The target was the head-tail adaptor protein from Acuticoccus.

Target sequence: MITSGQLDKIIEIKALTQAQDEYGAISESWATFATVHAQRLETRTSDFLRASGEGSETVAAFRIRWRPDVSVADRLSCNGDNFEIIEVVELGRRRALELRCRGRV

Starting minibinder: SNYREAIIHIDKKSSEYLEDLEKEVEELENEGLKEEAEELKKLIDAIKEILEELASGSGNKPASELLTEYRALYTKVTAVLDKIDAAQ

The predicted pose of the binder on its target:
């Protein structure tokens, strides 16, 4: 269970955003829609590296207060590191989310 | 497209969560935390209004702007809830 004192990091959560100009042309970008406090969880990289077969990705997890609008399609950044959200796990009844991530390091 | 799918997901999840937030407002009032309760209630009302505009499709704003406002309101909700937890 998460407490506010454990949320010592700040993360930006980003969604793929489509913009349409006046001619109907569509462009896509990753836009920050939330900047929130999070707890960064350390993961054992040796286990994940062996399971994945390639050694360039880092598995990390972040816990934030629950909100309805975060999905596996989203990305996040923390202290300059960029991550893809691969799993969103609800902790408790709408108390918190654990965002399990893949990154490029 | 991307916005329509996000709207459907958010509408479904938000209806359930708004009930939880309304219970939180009642608890805050019972605990004497009136400023926090009023702040959260204003956010709940704003979210409900945006969800009604999204569902009806009859508002003056495009769906992308309504979605942006909705997400900003939930960021404020989390900030209020964090403040409440810190006071306890």
């Amino acid at each position: 269970m998460i407490t506010s004192g454990q949320l010592d990091k700040i993360i930006e959560i980003k969604a793929l955003t489509q913009a349409q100009d006046e001619y109907g042309a569509i462009s896509e970008s990753w836009a920050t829609f939330a900047t929130v406090h999070a707890q960064r969880l350390e993961t054992r990289t040796s286990d994940f590296l062996r399971a994945s077969g390639e050694g360039s990705e880092t598995v990390a997890a972040f816990r934030i207060r629950w909100r309805p609008d975060v999905s596996v399609a989203d990305r996040l950044s923390c202290n300059g590191d960029n991550f893809e959200i691969i799993e969103v796990v609800e902790l408790g009844r709408r108390r918190a989310l654990e965002l399990r991530c893949r990154g490029r390091v | 497209s991307n916005y329509r799918e996000a709207i459907i997901h958010i509408d479904k999840k938000s209806s359930e969560y708004l009930e939880d937030l309304e219970k939180e407002v009642e608890e805050l009032e019972n605990e004497g935390l009136k400023e926090e309760a009023e702040e959260l209630k204003k956010l709940i009302d704003a979210i409900k209004e945006i969800l009604e505009e999204l569902a009806s499709g009859s508002g003056n704003k495009p769906a992308s702007e309504l979605l942006t406002e909705y997400r900003a309101l939930y960021t404020k909700v989390t900030a209020v809830l964090d403040k409440i937890d810190a006071a306890q």

Nothing was tested at the bench, so all structures and binding effects here are a model's predictions.

Trial 1 changed the binder's N to S at position 2, E to K at 16 and D to Q at 82, and predicted affinity was lower. Neither the starting design nor this variant could be placed reliably on the target, so no contacts explained the drop. The starting design remained the baseline.

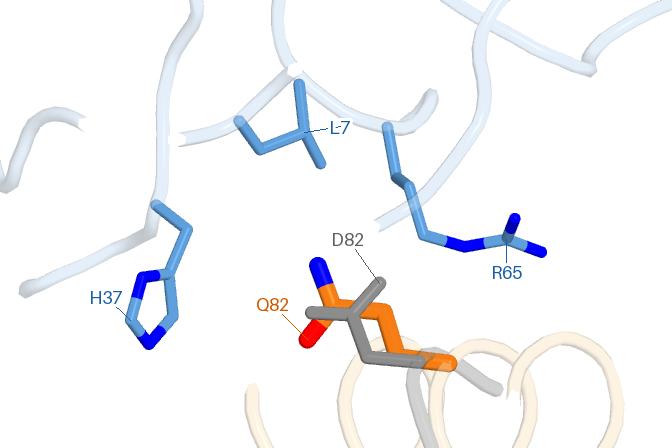
D to Q at position 82 near target L7, H37 and R65, with the old side chain gray, the new one orange and target residues blue. In every panel, a dashed line is a polar contact in that particular model; the text counts only contacts that most of the models share.

Trial 2 substituted S to R at position 14, R to M at 71 and L to R at 81, which was predicted to weaken binding. The binder still had no dependable placement, leaving the cause unclear, and the substitutions were dropped.

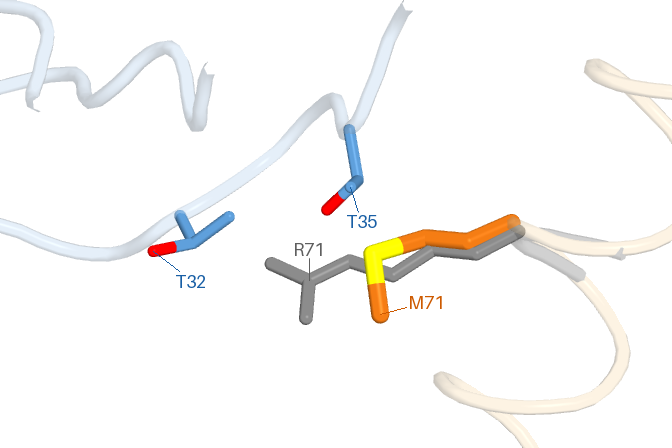
R to M at position 71 near target T32 and T35, with the old binder laid onto the new pose.

In trial 3, Y to S at position 3 and Y to F at 74 made the modelled interaction stronger. A defined binding mode emerged, with F74 in the binder's third helix resting against the target's W66, R67 and P68 loop. Removing the tyrosine hydroxyl may have suited the nonpolar tryptophan and proline rings. S3 stayed off the target, but its contribution could not be separated. This variant became the baseline.

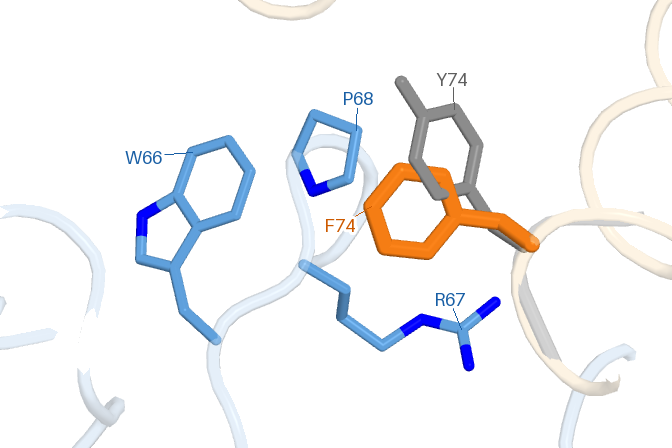
Y to F at position 74 with target W66, R67 and P68.

Trial 4 tried K to S at position 13 alone, and predicted affinity was essentially unchanged. The lysine, in the first helix, had lain against target W66 and P68, whereas the short serine only grazed them. That packing apparently mattered little at this stage. The baseline kept K13.

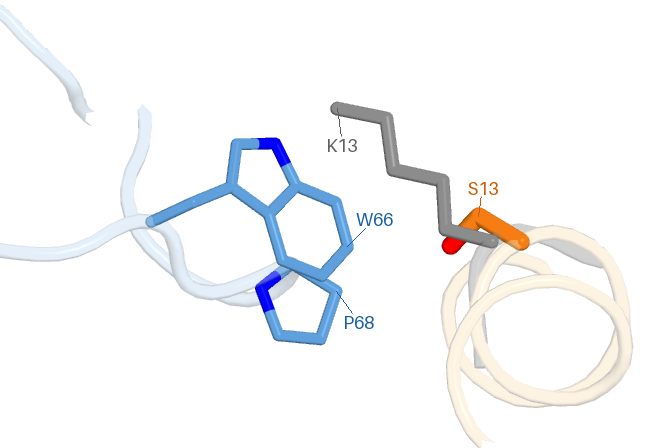
K to S at position 13 with target W66 and P68.

Trial 5 combined D to L at position 20, R to M at 71 and L to N at 81, and was computed to be strongly unfavorable. Binder D20 had formed salt bridges with target R93 and R94, and L81 had leaned on target R65. Binder R71 had touched target F33, hydrogen-bonded to R67 through the backbone and paired with D69. The variant had no reliable placement, plausibly because neutral side chains could not replace those charge pairs, and it was discarded.

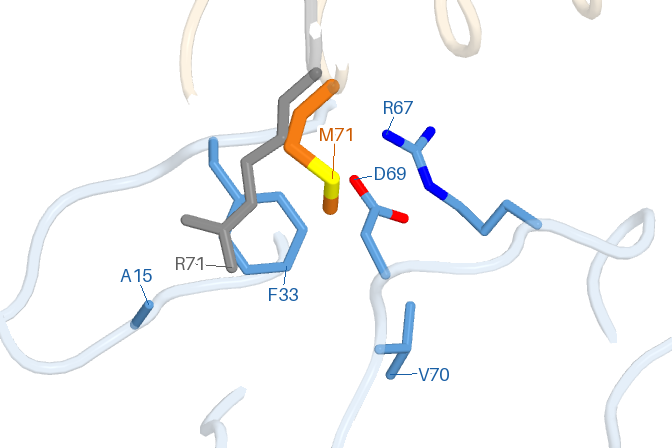
R to M at position 71 with target F33, R67 and D69, the variant laid onto the earlier pose.

Trial 6 made the substitutions R to Y at position 71 and T to Q at 75, which were expected to hurt considerably. The model could no longer settle on a binding mode. Tyrosine lacked the positive charge that had paired with target D69, and glutamine may have been too long to reproduce the threonine's hydrogen bond to target R67. Either could have been responsible, and the baseline stood.

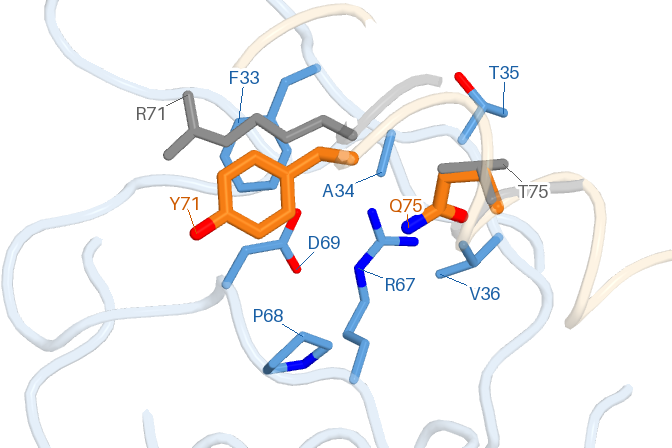
R to Y at position 71 and T to Q at 75 near target F33 to V36 and R67 to D69, the variant laid onto the earlier pose.

In trial 7, the single substitution D to F at position 82 was predicted to strengthen binding. The aspartate's salt bridge with target R65 gave way to phenylalanine contacts with S4, L7 and H37, along with a backbone hydrogen bond to S4. Binder D85 also gained hydrogen bonds to that serine's side chain and backbone. Covering this partly nonpolar patch with a ring seemed to be worth more than the charge pair. F82 joined the baseline.

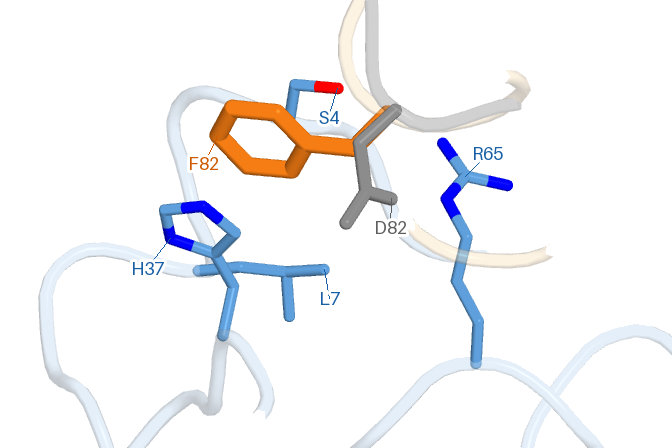
D to F at position 82 with target S4, L7, H37 and R65.

Trial 8 changed K to S at position 13, E to A at 16 and Y to L at 17, and predicted affinity was much lower. In the baseline, K13 had touched target W66, E16 had formed a salt bridge with R94, and Y17 had contacted both. The variant's position on the target was uncertain. Since serine at 13 had been tolerated earlier, losing the acid or the aromatic ring was the likelier cause. None of these substitutions was kept.

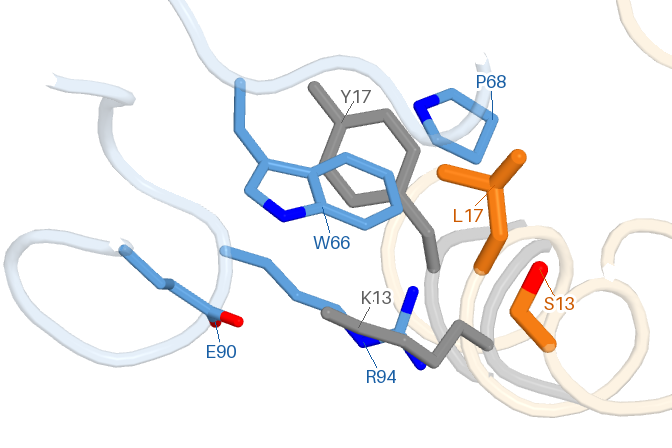
Y to L at position 17 and K to S at 13 with target W66, P68, E90 and R94.

Trial 9 paired Y to W at position 17 with T to D at 78, and the modelled interaction became much stronger. W17 kept the tyrosine's contact with target W66 but not with R94, while position 78 moved its contact from R65 to V36. Binder K13 gained contact with target P68, F74 shifted from W66 toward D69, and R71 added a hydrogen bond to the D69 backbone. Binder D20 lost its salt bridge to R93, and Y70 left P68.

A larger ring beside target W66, or an acid near the positive R65, could have helped, though neither was tested alone. Both entered the baseline.

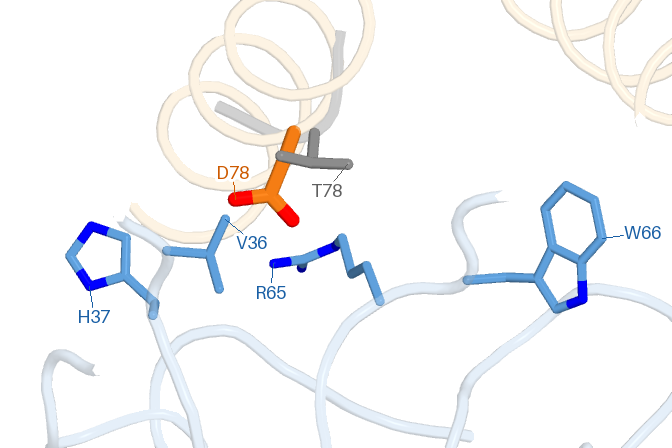
T to D at position 78 with target V36, H37, R65 and W66.

Trial 10 introduced N to P at position 2 and L to V at 43, a pair predicted to weaken binding sharply. Neither position, in the first and second helices respectively, engaged the target consistently before or after. The contacts offered no explanation, and the baseline was retained.

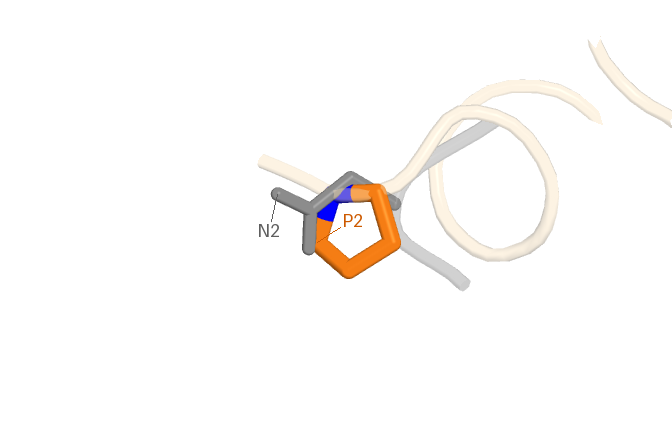
N to P at position 2, with no target residue close enough to draw.

Trial 11 substituted K to S at position 13, F to N at 82 and D to K at 85, and was computed to be highly unfavorable. S13 left target P68 and merely brushed W66. N82 and K85 disengaged, giving up the phenylalanine's patch and the aspartate's bonds to target S4 and R65. The binder shifted, and its R71 lost the links to target R67 and D69.

The end of the third helix thus appeared to anchor the wider interface, and a lysine may also have been repelled by target R65. The variant was set aside.

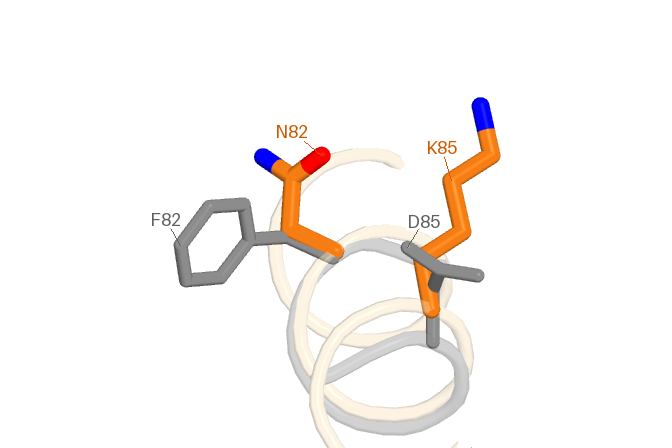
F to N at position 82 and D to K at 85, with the old binder laid onto the new pose and no target residue close enough to draw.

In trial 12, H to R at position 9 and I to V at 44 were expected to hurt substantially. Neither the old nor the new residues made lasting contact with the target. An effect on the binder's own helix packing was conceivable, but the interface did not account for the result. The baseline was unchanged.

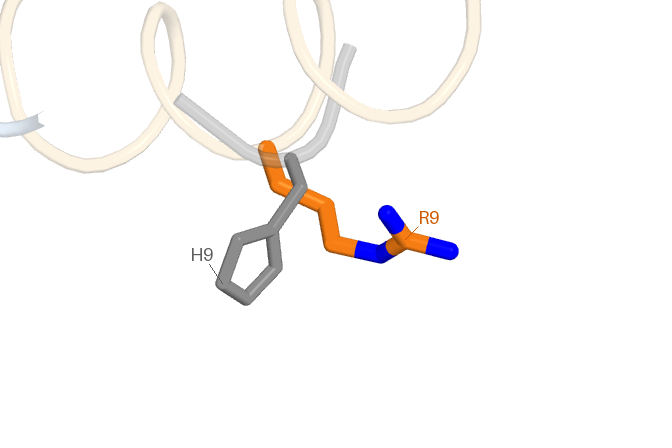
H to R at position 9, with no target residue close enough to draw.

Trial 13 changed I to L at position 10, L to V at 43 and K to R at 61, and predicted affinity was higher. L10 met target P68 and D69 as the isoleucine had, while positions 43 and 61 stayed clear of the interface. Binder K13 gained a hydrogen bond to the P68 backbone, S14 reached W66, and W17 reached R94.

Leucine, which favors helices more than isoleucine does, may have seated the first helix better, though no substitution was isolated. V43 had also appeared in trial 10, suggesting that the loss there involved the proline. All three substitutions were carried into the baseline.

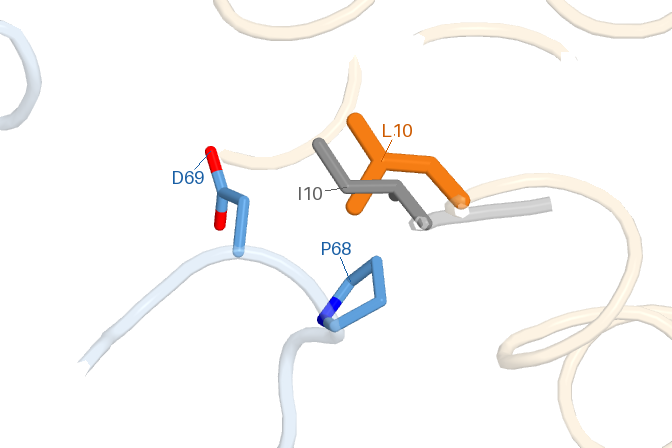
I to L at position 10 with target P68 and D69.

Trial 14 tried K to F at position 13 with T to D at 75, and the modelled interaction became much weaker. F13 touched target W66 but lost the lysine's hold on P68, and binder S14 came away from both. D75 replaced a hydrogen bond to target R67 with a salt bridge and reached A34 and the T35 backbone, while binder D78 gained a salt bridge with R65.

These new charge pairs did not compensate, perhaps because the bulky ring displaced the first helix or the aspartate was costly to bury. Both substitutions were dropped.

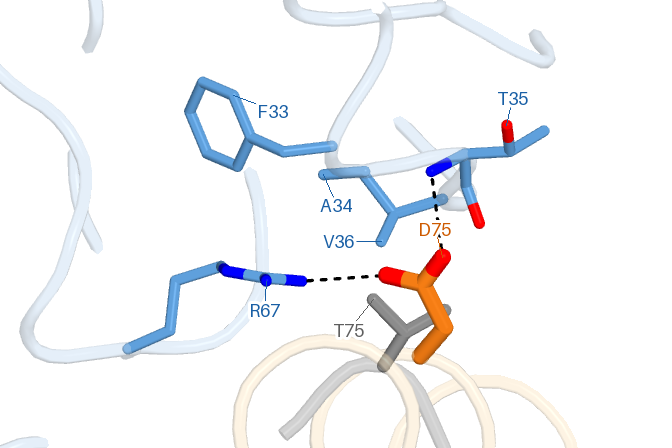
T to D at position 75 with target F33 to V36 and R67.

Trial 15 made the substitutions K to N at position 13 and D to W at 78, which were predicted to weaken binding greatly. No trustworthy complex emerged. Asparagine probably lacked the lysine's reach to the target's P68 backbone. Tryptophan may have been too large where the aspartate had sat against target V36 and hydrogen-bonded to the H37 backbone. The baseline stayed as it was.

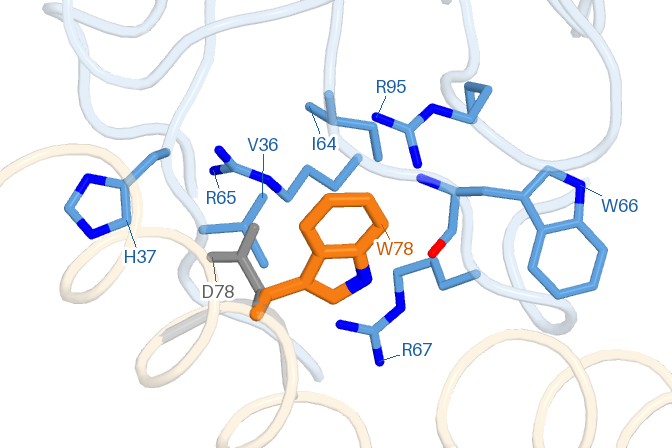
D to W at position 78 near target V36, H37 and R65, the variant laid onto the earlier pose.

Trial 16 combined R to E at position 71 with F to M at 82, and predicted affinity was far lower. The binder's placement became uncertain. Glutamate would have put a negative charge where arginine had paired with target D69, and flexible methionine may have covered S4, L7 and H37 less well than a flat ring. The pair was not adopted.

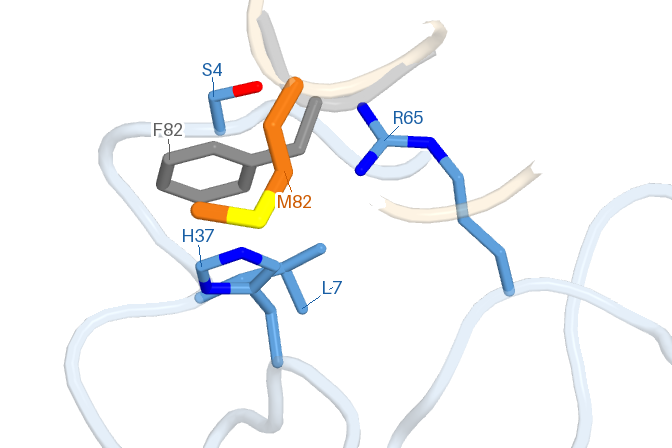
F to M at position 82 with target S4, L7, H37 and R65, the variant laid onto the earlier pose.

In trial 17, S to K at position 14, E to K at 16 and T to I at 75 were computed to be very unfavorable. The variant had no well-defined binding mode, and each substitution offered a possible reason. K14 could have crowded target W66 and P68, K16 replaced the salt bridge to R94 with like charges, and I75 lacked the hydroxyl that had bonded to R67. The baseline was kept.

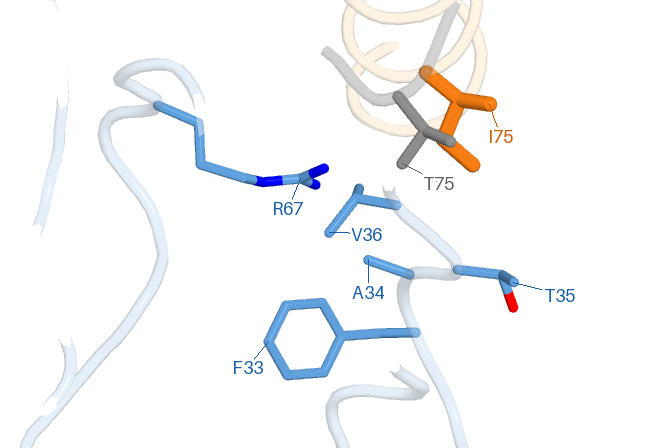
T to I at position 75 with target F33 to V36 and R67, the variant laid onto the earlier pose.

Trial 18 changed D to E at position 20 and F to M at 82, and the modelled interaction was far weaker. Again the binder could not be placed with confidence. Glutamate preserved the charge that had paired with target R94, although with a longer reach. Methionine at 82, shared with trial 16, was therefore the stronger suspect, but it was never tested alone. Neither substitution was kept.

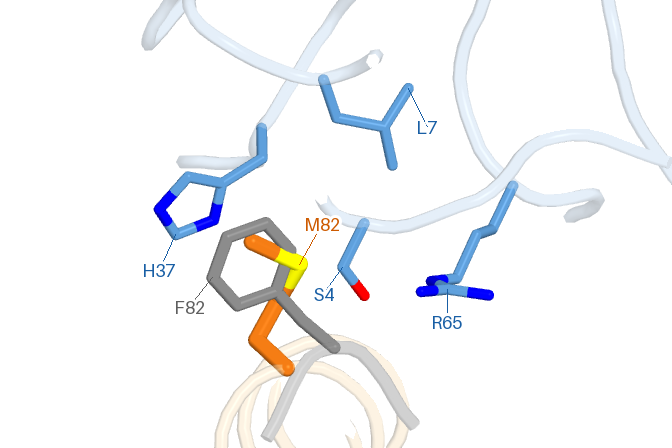
F to M at position 82 with target S4, L7, H37 and R65.

The best design overall came from trial 13, with a confidently modelled interface and much higher predicted affinity than the start. It carried S3, L10, W17, V43, R61, F74, D78 and F82.

Final minibinder: SNSREAIIHLDKKSSEWLEDLEKEVEELENEGLKEEAEELKKVIDAIKEILEELASGSGNRPASELLTEYRALFTKVDAVLFKIDAAQ

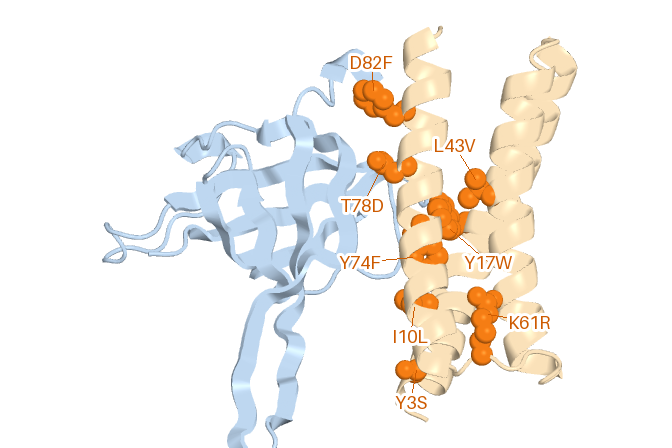
The final complex, with the target pale blue, the binder pale orange and side chains that differ from the start as orange spheres.

The predictions favored a binder whose first and third helices surrounded the target's W66 to P68 loop. On the first helix, that meant leucine at 10 against P68 and D69, a small residue at 14, a large aromatic at 17 beside W66, and acids at 16 and 20 facing R94. Lysine at 13 reached the P68 backbone, although serine had been tolerated early on.

On the third helix, the predictions favored arginine at 71 for target D69, phenylalanine at 74 against P68, threonine at 75 for R67, aspartate at 78 beside V36 and H37, and leucine at 81 against R65. Phenylalanine at 82, covering S4, L7 and H37, was the only gain traced to a single substitution, and aspartate at 85 backed it with bonds to S4 and R65.

Though the evidence came from combined substitutions, the predictions argued against replacing the binder's R71, T75 or F82, placing lysines opposite the target's arginines, or adding bulk at 14 or 78. Extra salt bridges did not guarantee higher predicted affinity, and even substitutions away from the interface could lower it.